User: An aspartate in a target loop, just past a short helix, offers a negative charge to a nanobody. The target is a YqgE/AlgH family protein from Fibrobacterota, possibly a single domain of it.

Target sequence: MQGSAMELPFPLEQFDEAARKELAKLKNGCVLLSKQELEDPNFKSTVVLICVHNNEGAFGLVLNRPSHMPLSEVFDVEGPKKHTRRKIYIGGPVQQNTLHVLQLSDDASEHAVPIAEGVYLGGEWESLEEVLAAPEEDLRLFLGYSGWGSGQLETEILRGAWEVHNPDVRQVVSGSDEFLVGPIDKIRSRLEASDGRHENDDDQRCV

Starting nanobody: EVQLVESGGGLVQAGGSLRLSCVASGITLDDQIFAWYRQPPGNERDWVATIGEFSIRYADSVKGRFTVSRDNAKNTLYLQMNSLEPEDTATYYCWDLFNQIWGQGTLVTVSS

A model of the two together, with the target as the first chain:
Amino acid sequence: MQGSAMELPFPLEQFDEAARKELAKLKNGCVLLSKQELEDPNFKSTVVLICVHNNEGAFGLVLNRPSHMPLSEVFDVEGPKKHTRRKIYIGGPVQQNTLHVLQLSDDASEHAVPIAEGVYLGGEWESLEEVLAAPEEDLRLFLGYSGWGSGQLETEILRGAWEVHNPDVRQVVSGSDEFLVGPIDKIRSRLEASDGRHENDDDQRCV
Amino acid sequence: EVQLVESGGGLVQAGGSLRLSCVASGITLDDQIFAWYRQPPGNERDWVATIGEFSIRYADSVKGRFTVSRDNAKNTLYLQMNSLEPEDTATYYCWDLFNQIWGQGTLVTVSS
């Protein structure tokens, strides 16, 4: 329910202290950076925002794979060029015909899931046309998602497949075309420079 | 490790037909989005068609003449091209949307 003290399918003592400390950084709104130990080639060189993590698994969106296709080449979309050529990102290999929306907003939406300060998943829209009418700086659009089953992400982290970061998520998402480009070492440096930013002074976290 | 390999290009007379294949390796998922593009000599790449799990879309210039299909057992995407015109002359590429990978292309030449 609360997500604290997750039950893992394996004893933690078989992993060294560094691996366990990395796992401790995992939470909703964290950002994963793939490492060469990651066995799934679909996620090579990816940066993934974890939107939901609980006892049933995790839901994430790959932040650094913009589509080279305008939306009209994927969906049956008509209207002004700004709508038909709307930039989209590929959030993952699962259900790529499903559109997910990140809102970059100062205001909480009643039906959107808070991910981080100023970043929400989902919202209330009557139609795809309404979503496409919103300014691109306010909504980031993703096809498909990245999913993990129960305990799977934890295992991958413990085996060294991912670095876990807790940056200013709004900054990372809004600047993804620049922030998350280039060699993995430079992306890591930018994430590390942003790591440890707090939403308030009461939440002190060791990194 | 993810690779796309196109084949089936060649020389064909106007009005003829040709079937292109794109074999994917390193991926086993059936629901990923793929696309066909073509690059006419001396021009930019143009979108031809997109296939997803439940939908297929075509560029207006090929609608009714070209058909995309998928054989999941062979992990292969097909482009059936009928009623070919000289304007269809191009190098044809398949594109994996998620992995952002192009194939090497296969040349189709349509003679008048």
């Amino acid at each position: 329910m609360q997500g604290s003290a997750m039950e893992l399918p394996f004893p933690l003592e078989q992993f060294d202290e560094a691996a366990r400390k990395e796992l401790a950084k995992l939470k909703n709104g964290c950002v994963l950076l793939s490492k060469q130990e990651l066995e799934d080639p679909n996620f090579k060189s990816t940066v993934v925002l974890i939107c939901v993590h609980n006892n049933e698994g995790a839901f994430g969106l790959v932040l650094n794979r913009p589509s080279h296709m305008p939306l009209s080449e994927v969906f049956d979309v008509e209207g002004p060029k700004k709508h038909t050529r709307r930039k989209i990102y590929i959030g993952g290999p699962v259900q790529q015909n499903t559109l997910h929306v990140l809102q970059l907003s100062d205001d909480a939406s009643e039906h959107a899931v808070p991910i981080a300060e100023g970043v929400y998943l989902g919202g209330e829209w009557e139609s795809l046309e309404e979503v496409l009418a919103a300014p691109e700086e306010d909504l980031r659009l993703f096809l498909g998602y990245s999913g993990w089953g129960s305990g799977q992400l934890e295992t991958e982290i413990l085996r060294g497949a991912w670095e876990v970061h807790n940056p200013d998520v709004r900054q990372v998402v809004s600047g993804s075309d620049e922030f998350l480009v280039g060699p993995i070492d430079k992306i890591r440096s930018r994430l590390e420079a942003s790591d440890g930013r707090h939403e308030n002074d009461d939440d002190q976290r060791c990194v | 490790e993810v690779q796309l390999v196109e084949s089936g290009g060649g020389l064909v007379q106007a009005g003829g037909s040709l079937r292109l294949s794109c074999v994917a390796s390193g991926i086993t998922l059936d629901d990923q989005i793929f696309a066909w593009y073509r690059q006419p000599p001396g021009n930019e790449r143009d979108w031809v068609a997109t296939i997803g799990e439940f939908s297929i879309r075509y560029a207006d210039s090929v609608k009714g003449r070209f058909t995309v299909s998928r054989d999941n057992a062979k992990n292969t995407l097909y482009l059936q091209m009928n009623s070919l015109e000289p304007e269809d002359t191009a190098t044809y590429y398949c594109w994996d949307l998620f992995n952002q990978i192009w194939g090497q292309g296969t040349l189709v030449t349509v003679s008048s």

How do they meet?

Expert: Numbering each chain sequentially, that aspartate is Asp76, and it pairs with the binder's Arg57 in CDR2. The binder's framework meets target Glu73, CDR1 lies against Gln96, and CDR3 covers a patch around Ile90. All structures and outcomes here are computed predictions, not laboratory measurements. Each variant is compared with its parent, the best design so far.

User: After Arg57Tyr, does the binder bind more or less avidly?

Expert: Less avidly, the prediction suggests. Besides its salt bridge, the arginine hydrogen-bonds to the backbone of target Ser72 and Phe75 and rests against Val74. The variant has no reliable placement, plausibly because tyrosine lacks both the charge and the spread of hydrogen-bond donors.

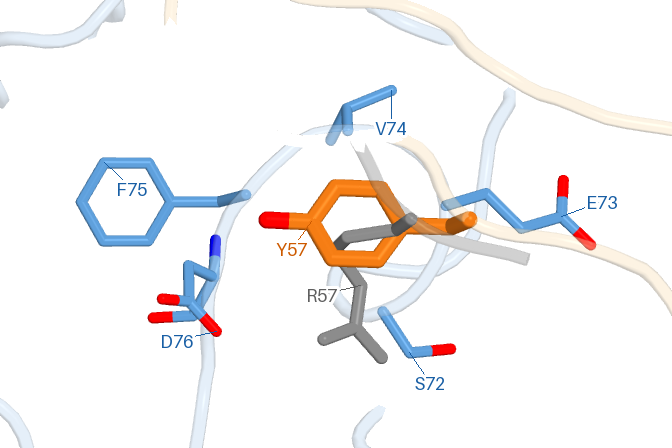
Arg57Tyr beside target Ser72 to Asp76, with the old side chain gray, the new one orange and target residues blue. Only one of the repeated predictions is pictured each time, with dashes for its possible hydrogen bonds; the description keeps to bonds found in a majority of the models.

User: What about Arg57His? Is it worth it?

Expert: Probably not; binding is predicted to fall, and the pose is again uncertain. Histidine is shorter and mostly neutral, so it probably cannot serve target Asp76 and the nearby backbone together. Arginine stays.

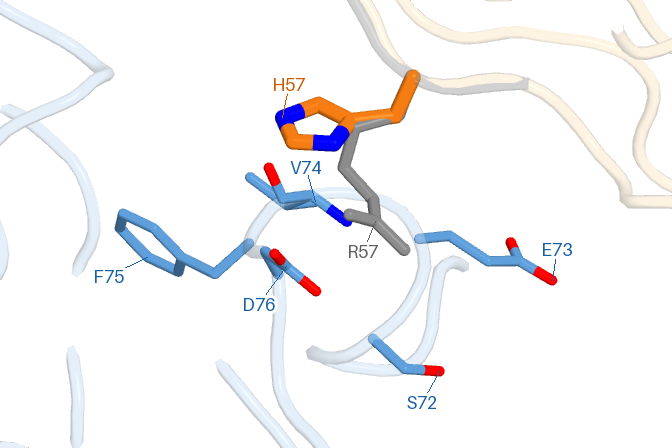
Arg57His overlaid at target Ser72 to Asp76.

User: How does Glu53Gly look for binding?

Expert: Promising: predicted binding improves, and this becomes the parent. The CDR2 glutamate only grazes target Asn97, and glycine only grazes Gln96 and Asn97. Elsewhere, binder Ile33, Trp47 and Phe54 gain contact with target Leu143, Met69 and Phe75, respectively, while binder Tyr37 loses its hydrogen bond to Glu73 and Thr50 leaves Met69. Removing an idle charge or loosening the loop may let the binder settle differently.

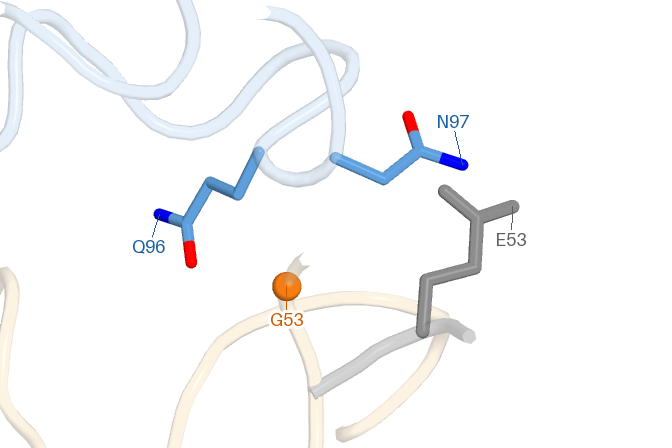
Glu53Gly overlaid near target Gln96 and Asn97.

User: Does Asn99Gln make binding tighter or looser?

Expert: Apparently neither; predicted binding is about the same. Both amides hydrogen-bond from CDR3 to target Asn42. The longer glutamine also leans on it, to no evident benefit, so the parent keeps asparagine.

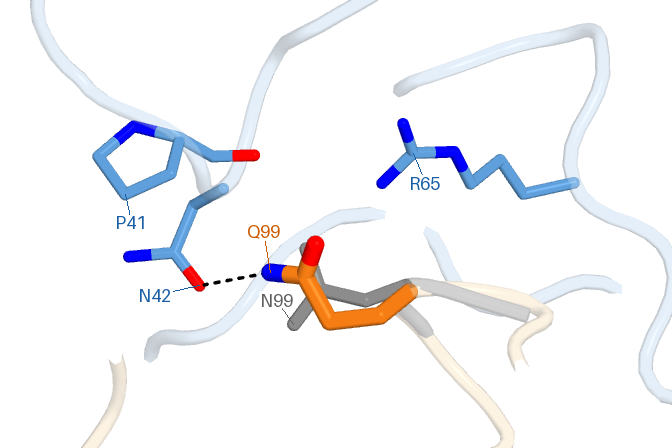
Asn99Gln with target Pro41, Asn42 and Arg65.

User: Is Phe98Ile worth making?

Expert: Probably not; a large loss of binding is predicted. This CDR3 phenylalanine nestles among target Asn42, Phe43, Val62, Arg65, Ile90, Gly92 and Pro93, with a backbone hydrogen bond to Arg65. With isoleucine, no dependable complex emerges. A short, branched side chain presumably cannot cover what a flat ring does.

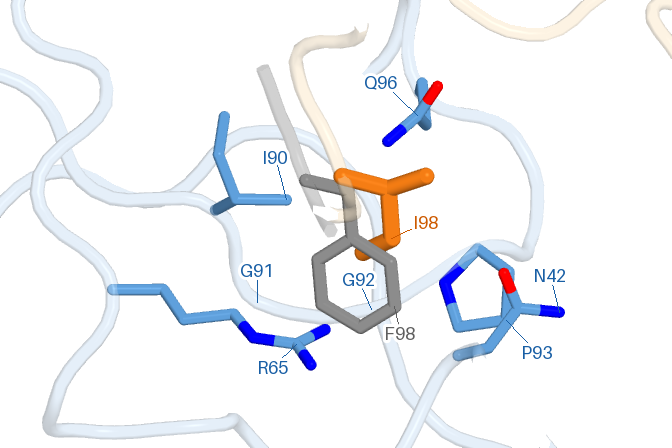
Phe98Ile among target Asn42, Arg65, Ile90 to Pro93 and Gln96.

User: How do Gln32Leu and Thr50Ala look together?

Expert: Poor; modelled binding deteriorates sharply, leaving the pose unresolved. In the parent, binder Gln32 rests on target Pro93 and Gln96, and Thr50 hydrogen-bonds to the backbone of Glu73. Alanine has no hydroxyl to offer, and leucine puts a greasy group by a partly polar loop. Either could be responsible, and neither is kept.

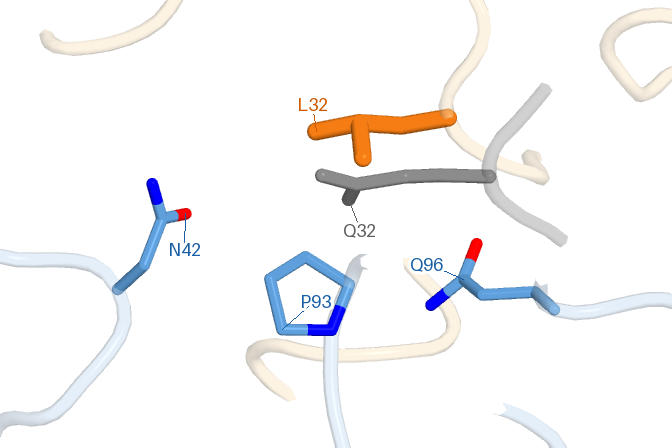
Gln32Leu with target Asn42, Pro93 and Gln96.

User: After Phe98Tyr, is binding more or less avid?

Expert: More avid, by prediction, so tyrosine is carried forward. It keeps contact with target Ile90, Gly92 and Pro93, reaches Gln96 and hydrogen-bonds to Asn42, giving up Phe43, Val62 and Arg65. Binder Leu97 gains target Leu143, though binder Ile33 loses its backbone bond to Gln96. A ring with a polar tip seems to suit this mixed surface.

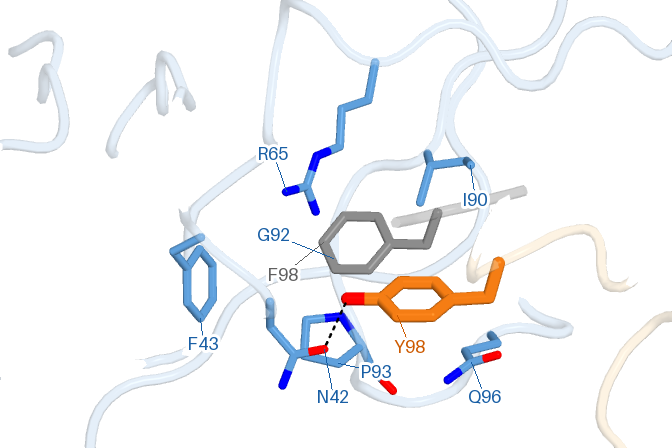
Phe98Tyr among target Asn42, Phe43, Arg65, Ile90, Gly92, Pro93 and Gln96.

User: Would Leu97Arg with Tyr98Lys pay off?

Expert: Probably not; binding is expected to fall steeply, and the binder finds no convincing position. Its Leu97 normally sits against target Ser67, Met69, Ile90 and Leu143, a largely hydrophobic patch beside the tyrosine's site. Burying positive charges here is probably costly, though their effects cannot be separated. The parent stands.

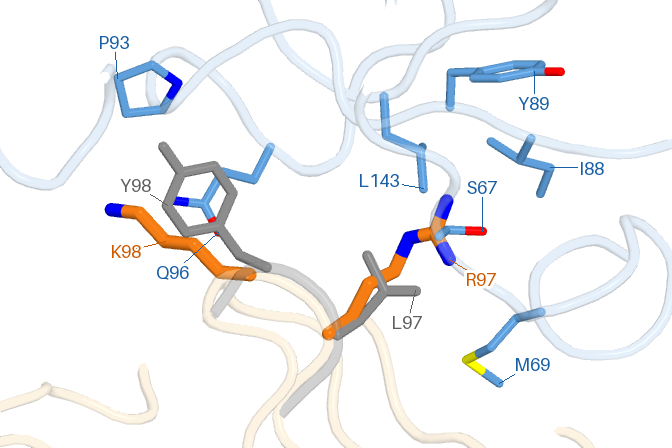
Leu97Arg and Tyr98Lys overlaid near target Ser67, Met69, Ile88, Tyr89, Pro93, Gln96 and Leu143.

User: What is the outlook for Gln32Gly plus Ile56Thr?

Expert: Promising: computed binding improves, and both mutations join the parent. Binder position 32 now only brushes target Gln96 and Asn97, as either glutamine or glycine, and neither residue at 56 makes lasting contact. The contacts do not explain the gain, and neither mutation can take the credit.

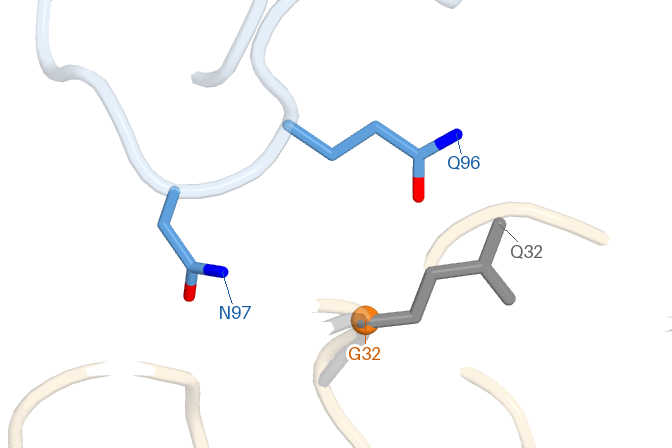
Gln32Gly near target Gln96 and Asn97.

User: With Ile33Glu and Arg57Lys, does the binder hold more or less tightly?

Expert: Far less tightly, the prediction says, with no trustworthy pose, so both are dropped. Binder Ile33 lies against target Val74, Asn97 and Leu143, mostly nonpolar company for a carboxylate. Lysine keeps the charge at 57 but has fewer donors for the target backbone. Both may contribute.

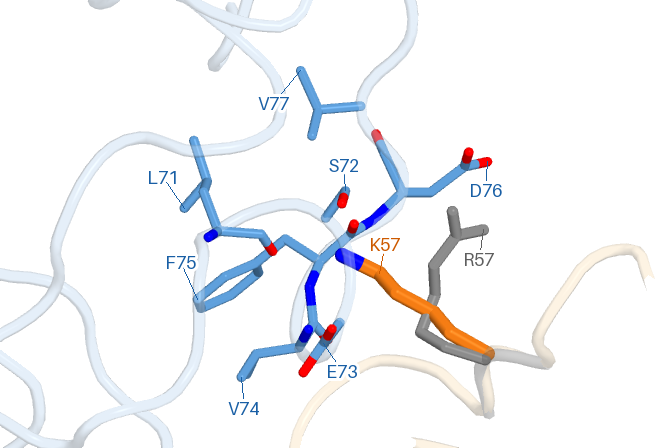
Arg57Lys overlaid at target Leu71 to Val77.

User: Is Asp31Ser with Tyr98Lys worthwhile?

Expert: Probably not; a major drop in binding is predicted, with the placement in doubt, and the parent stays. Binder Asp31 bonds to target Asn97 through backbone, which serine could in principle preserve. Lysine removes the ring lying against target Ile90, Gly92 and Pro93. That makes it the likelier cause, though it is not tested alone.

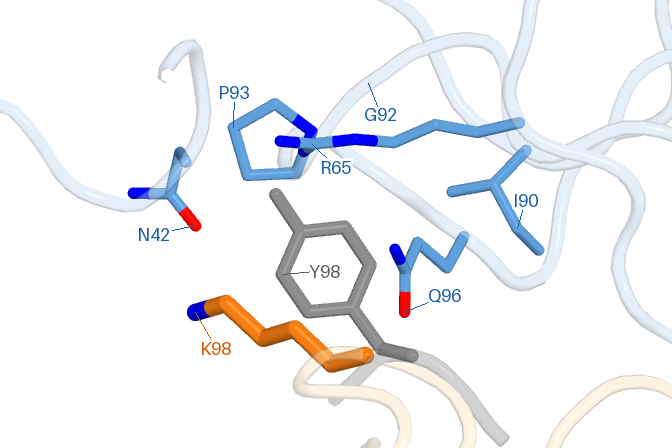
Tyr98Lys among target Asn42, Arg65, Ile90, Gly92, Pro93 and Gln96.

User: How does Ile33Val with Gly52Ile look?

Expert: Promising: binding is predicted to improve, making this the parent. The smaller Val33 keeps target Asn97 but leaves Val74 and Leu143. Ile52 contacts target Val74, Phe75 and Asn97, where glycine only skimmed Asn97. Binder Asp31 pairs backbone to backbone with Asn97, and Tyr37 regains its bond to Glu73. Shifting hydrophobic bulk from CDR1 to CDR2 may fill the interface better, but the gain belongs to the pair.

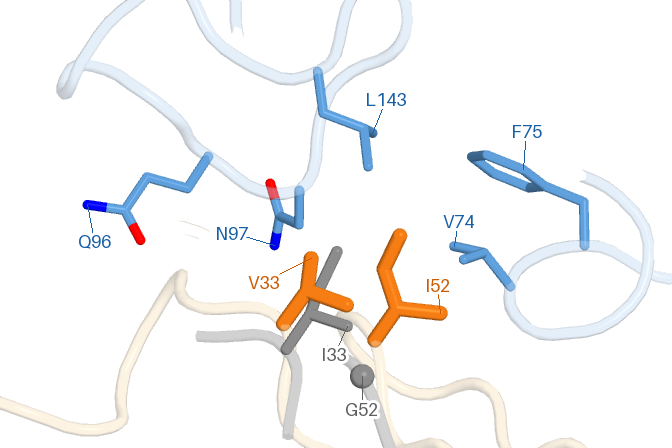
Ile33Val and Gly52Ile with target Val74, Phe75, Gln96, Asn97 and Leu143.

User: After Ser55Gly, is binding stronger or weaker?

Expert: Apparently neither; modelled binding looks about unchanged. Neither residue at this CDR2 position steadily touches the target. The bond from binder Tyr37 to target Glu73 disappears without evident cost, and serine stays.

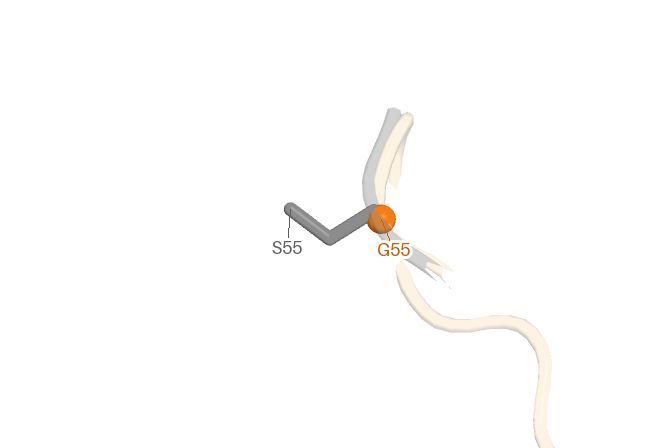
Ser55Gly, with no target residue close enough to draw.

User: Is Arg57Lys worth trying by itself?

Expert: Probably not; binding is predicted to weaken. Lysine keeps the salt bridge to target Asp76 and touches Ser72 and Phe75, but loses the hydrogen bonds to their backbone and the contact with Val74. Charge alone seems insufficient, so arginine stays.

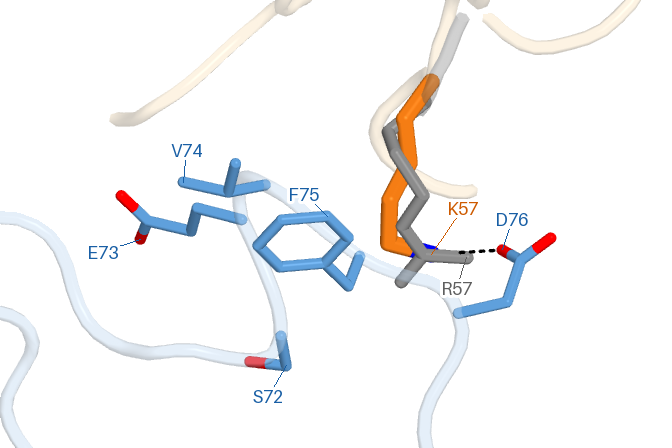
Arg57Lys beside target Ser72 to Asp76.

User: How does Gln100Ile look for binding?

Expert: Poor; predicted binding deteriorates greatly, and the docking becomes uncertain. In the parent, this CDR3 glutamine hydrogen-bonds to the backbone of target Ser67 and lies against Ser67 and Ile90. Isoleucine's side chain cannot make that bond, and its branching may crowd the loop. Glutamine stays.

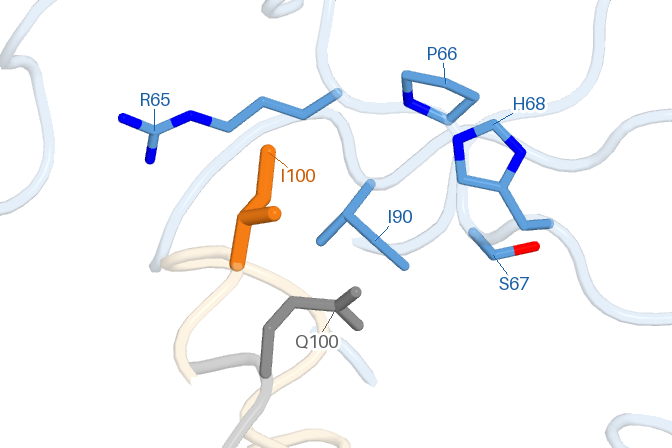
Gln100Ile with target Arg65 to His68 and Ile90.

User: Which design comes out best overall?

Expert: The one carrying Gln32Gly, Ile33Val, Gly52Ile, Glu53Gly, Ile56Thr and Phe98Tyr. It is predicted to bind far better than the start, with a confidently modelled interface.

Final nanobody: EVQLVESGGGLVQAGGSLRLSCVASGITLDDGVFAWYRQPPGNERDWVATIIGFSTRYADSVKGRFTVSRDNAKNTLYLQMNSLEPEDTATYYCWDLYNQIWGQGTLVTVSS

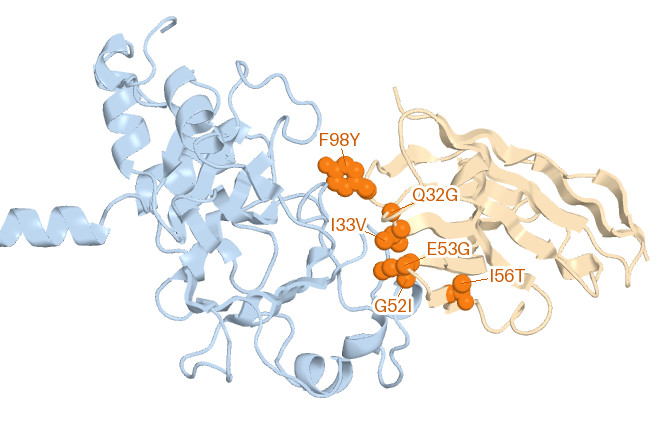
The final complex, with the target pale blue, the binder pale orange and side chains that differ from the start as orange spheres.

User: So what does this target want from a binder?

Expert: The predictions favor arginine at binder position 57, engaging both target Asp76 and the neighboring backbone. At 98 they favor an aromatic ring against target Ile90, Gly92 and Pro93, preferably tyrosine, which also bonds to Asn42. Glutamine at 100 suits the backbone of target Ser67.

On less direct evidence, they favor leucine at 97 against target Met69, Ile90 and Leu143, threonine at 50 for the Glu73 backbone, and isoleucine at 52 with valine at 33 to cover Val74, Phe75 and Asn97. Glycine is preferred to glutamate at 53, while 55 and 99 tolerate the modest changes tried.

They argue against replacing Arg57, even with lysine, and against isoleucine at 98 or 100. Charges at 33, 97 and 98 also look best avoided, though those appear only in paired mutations.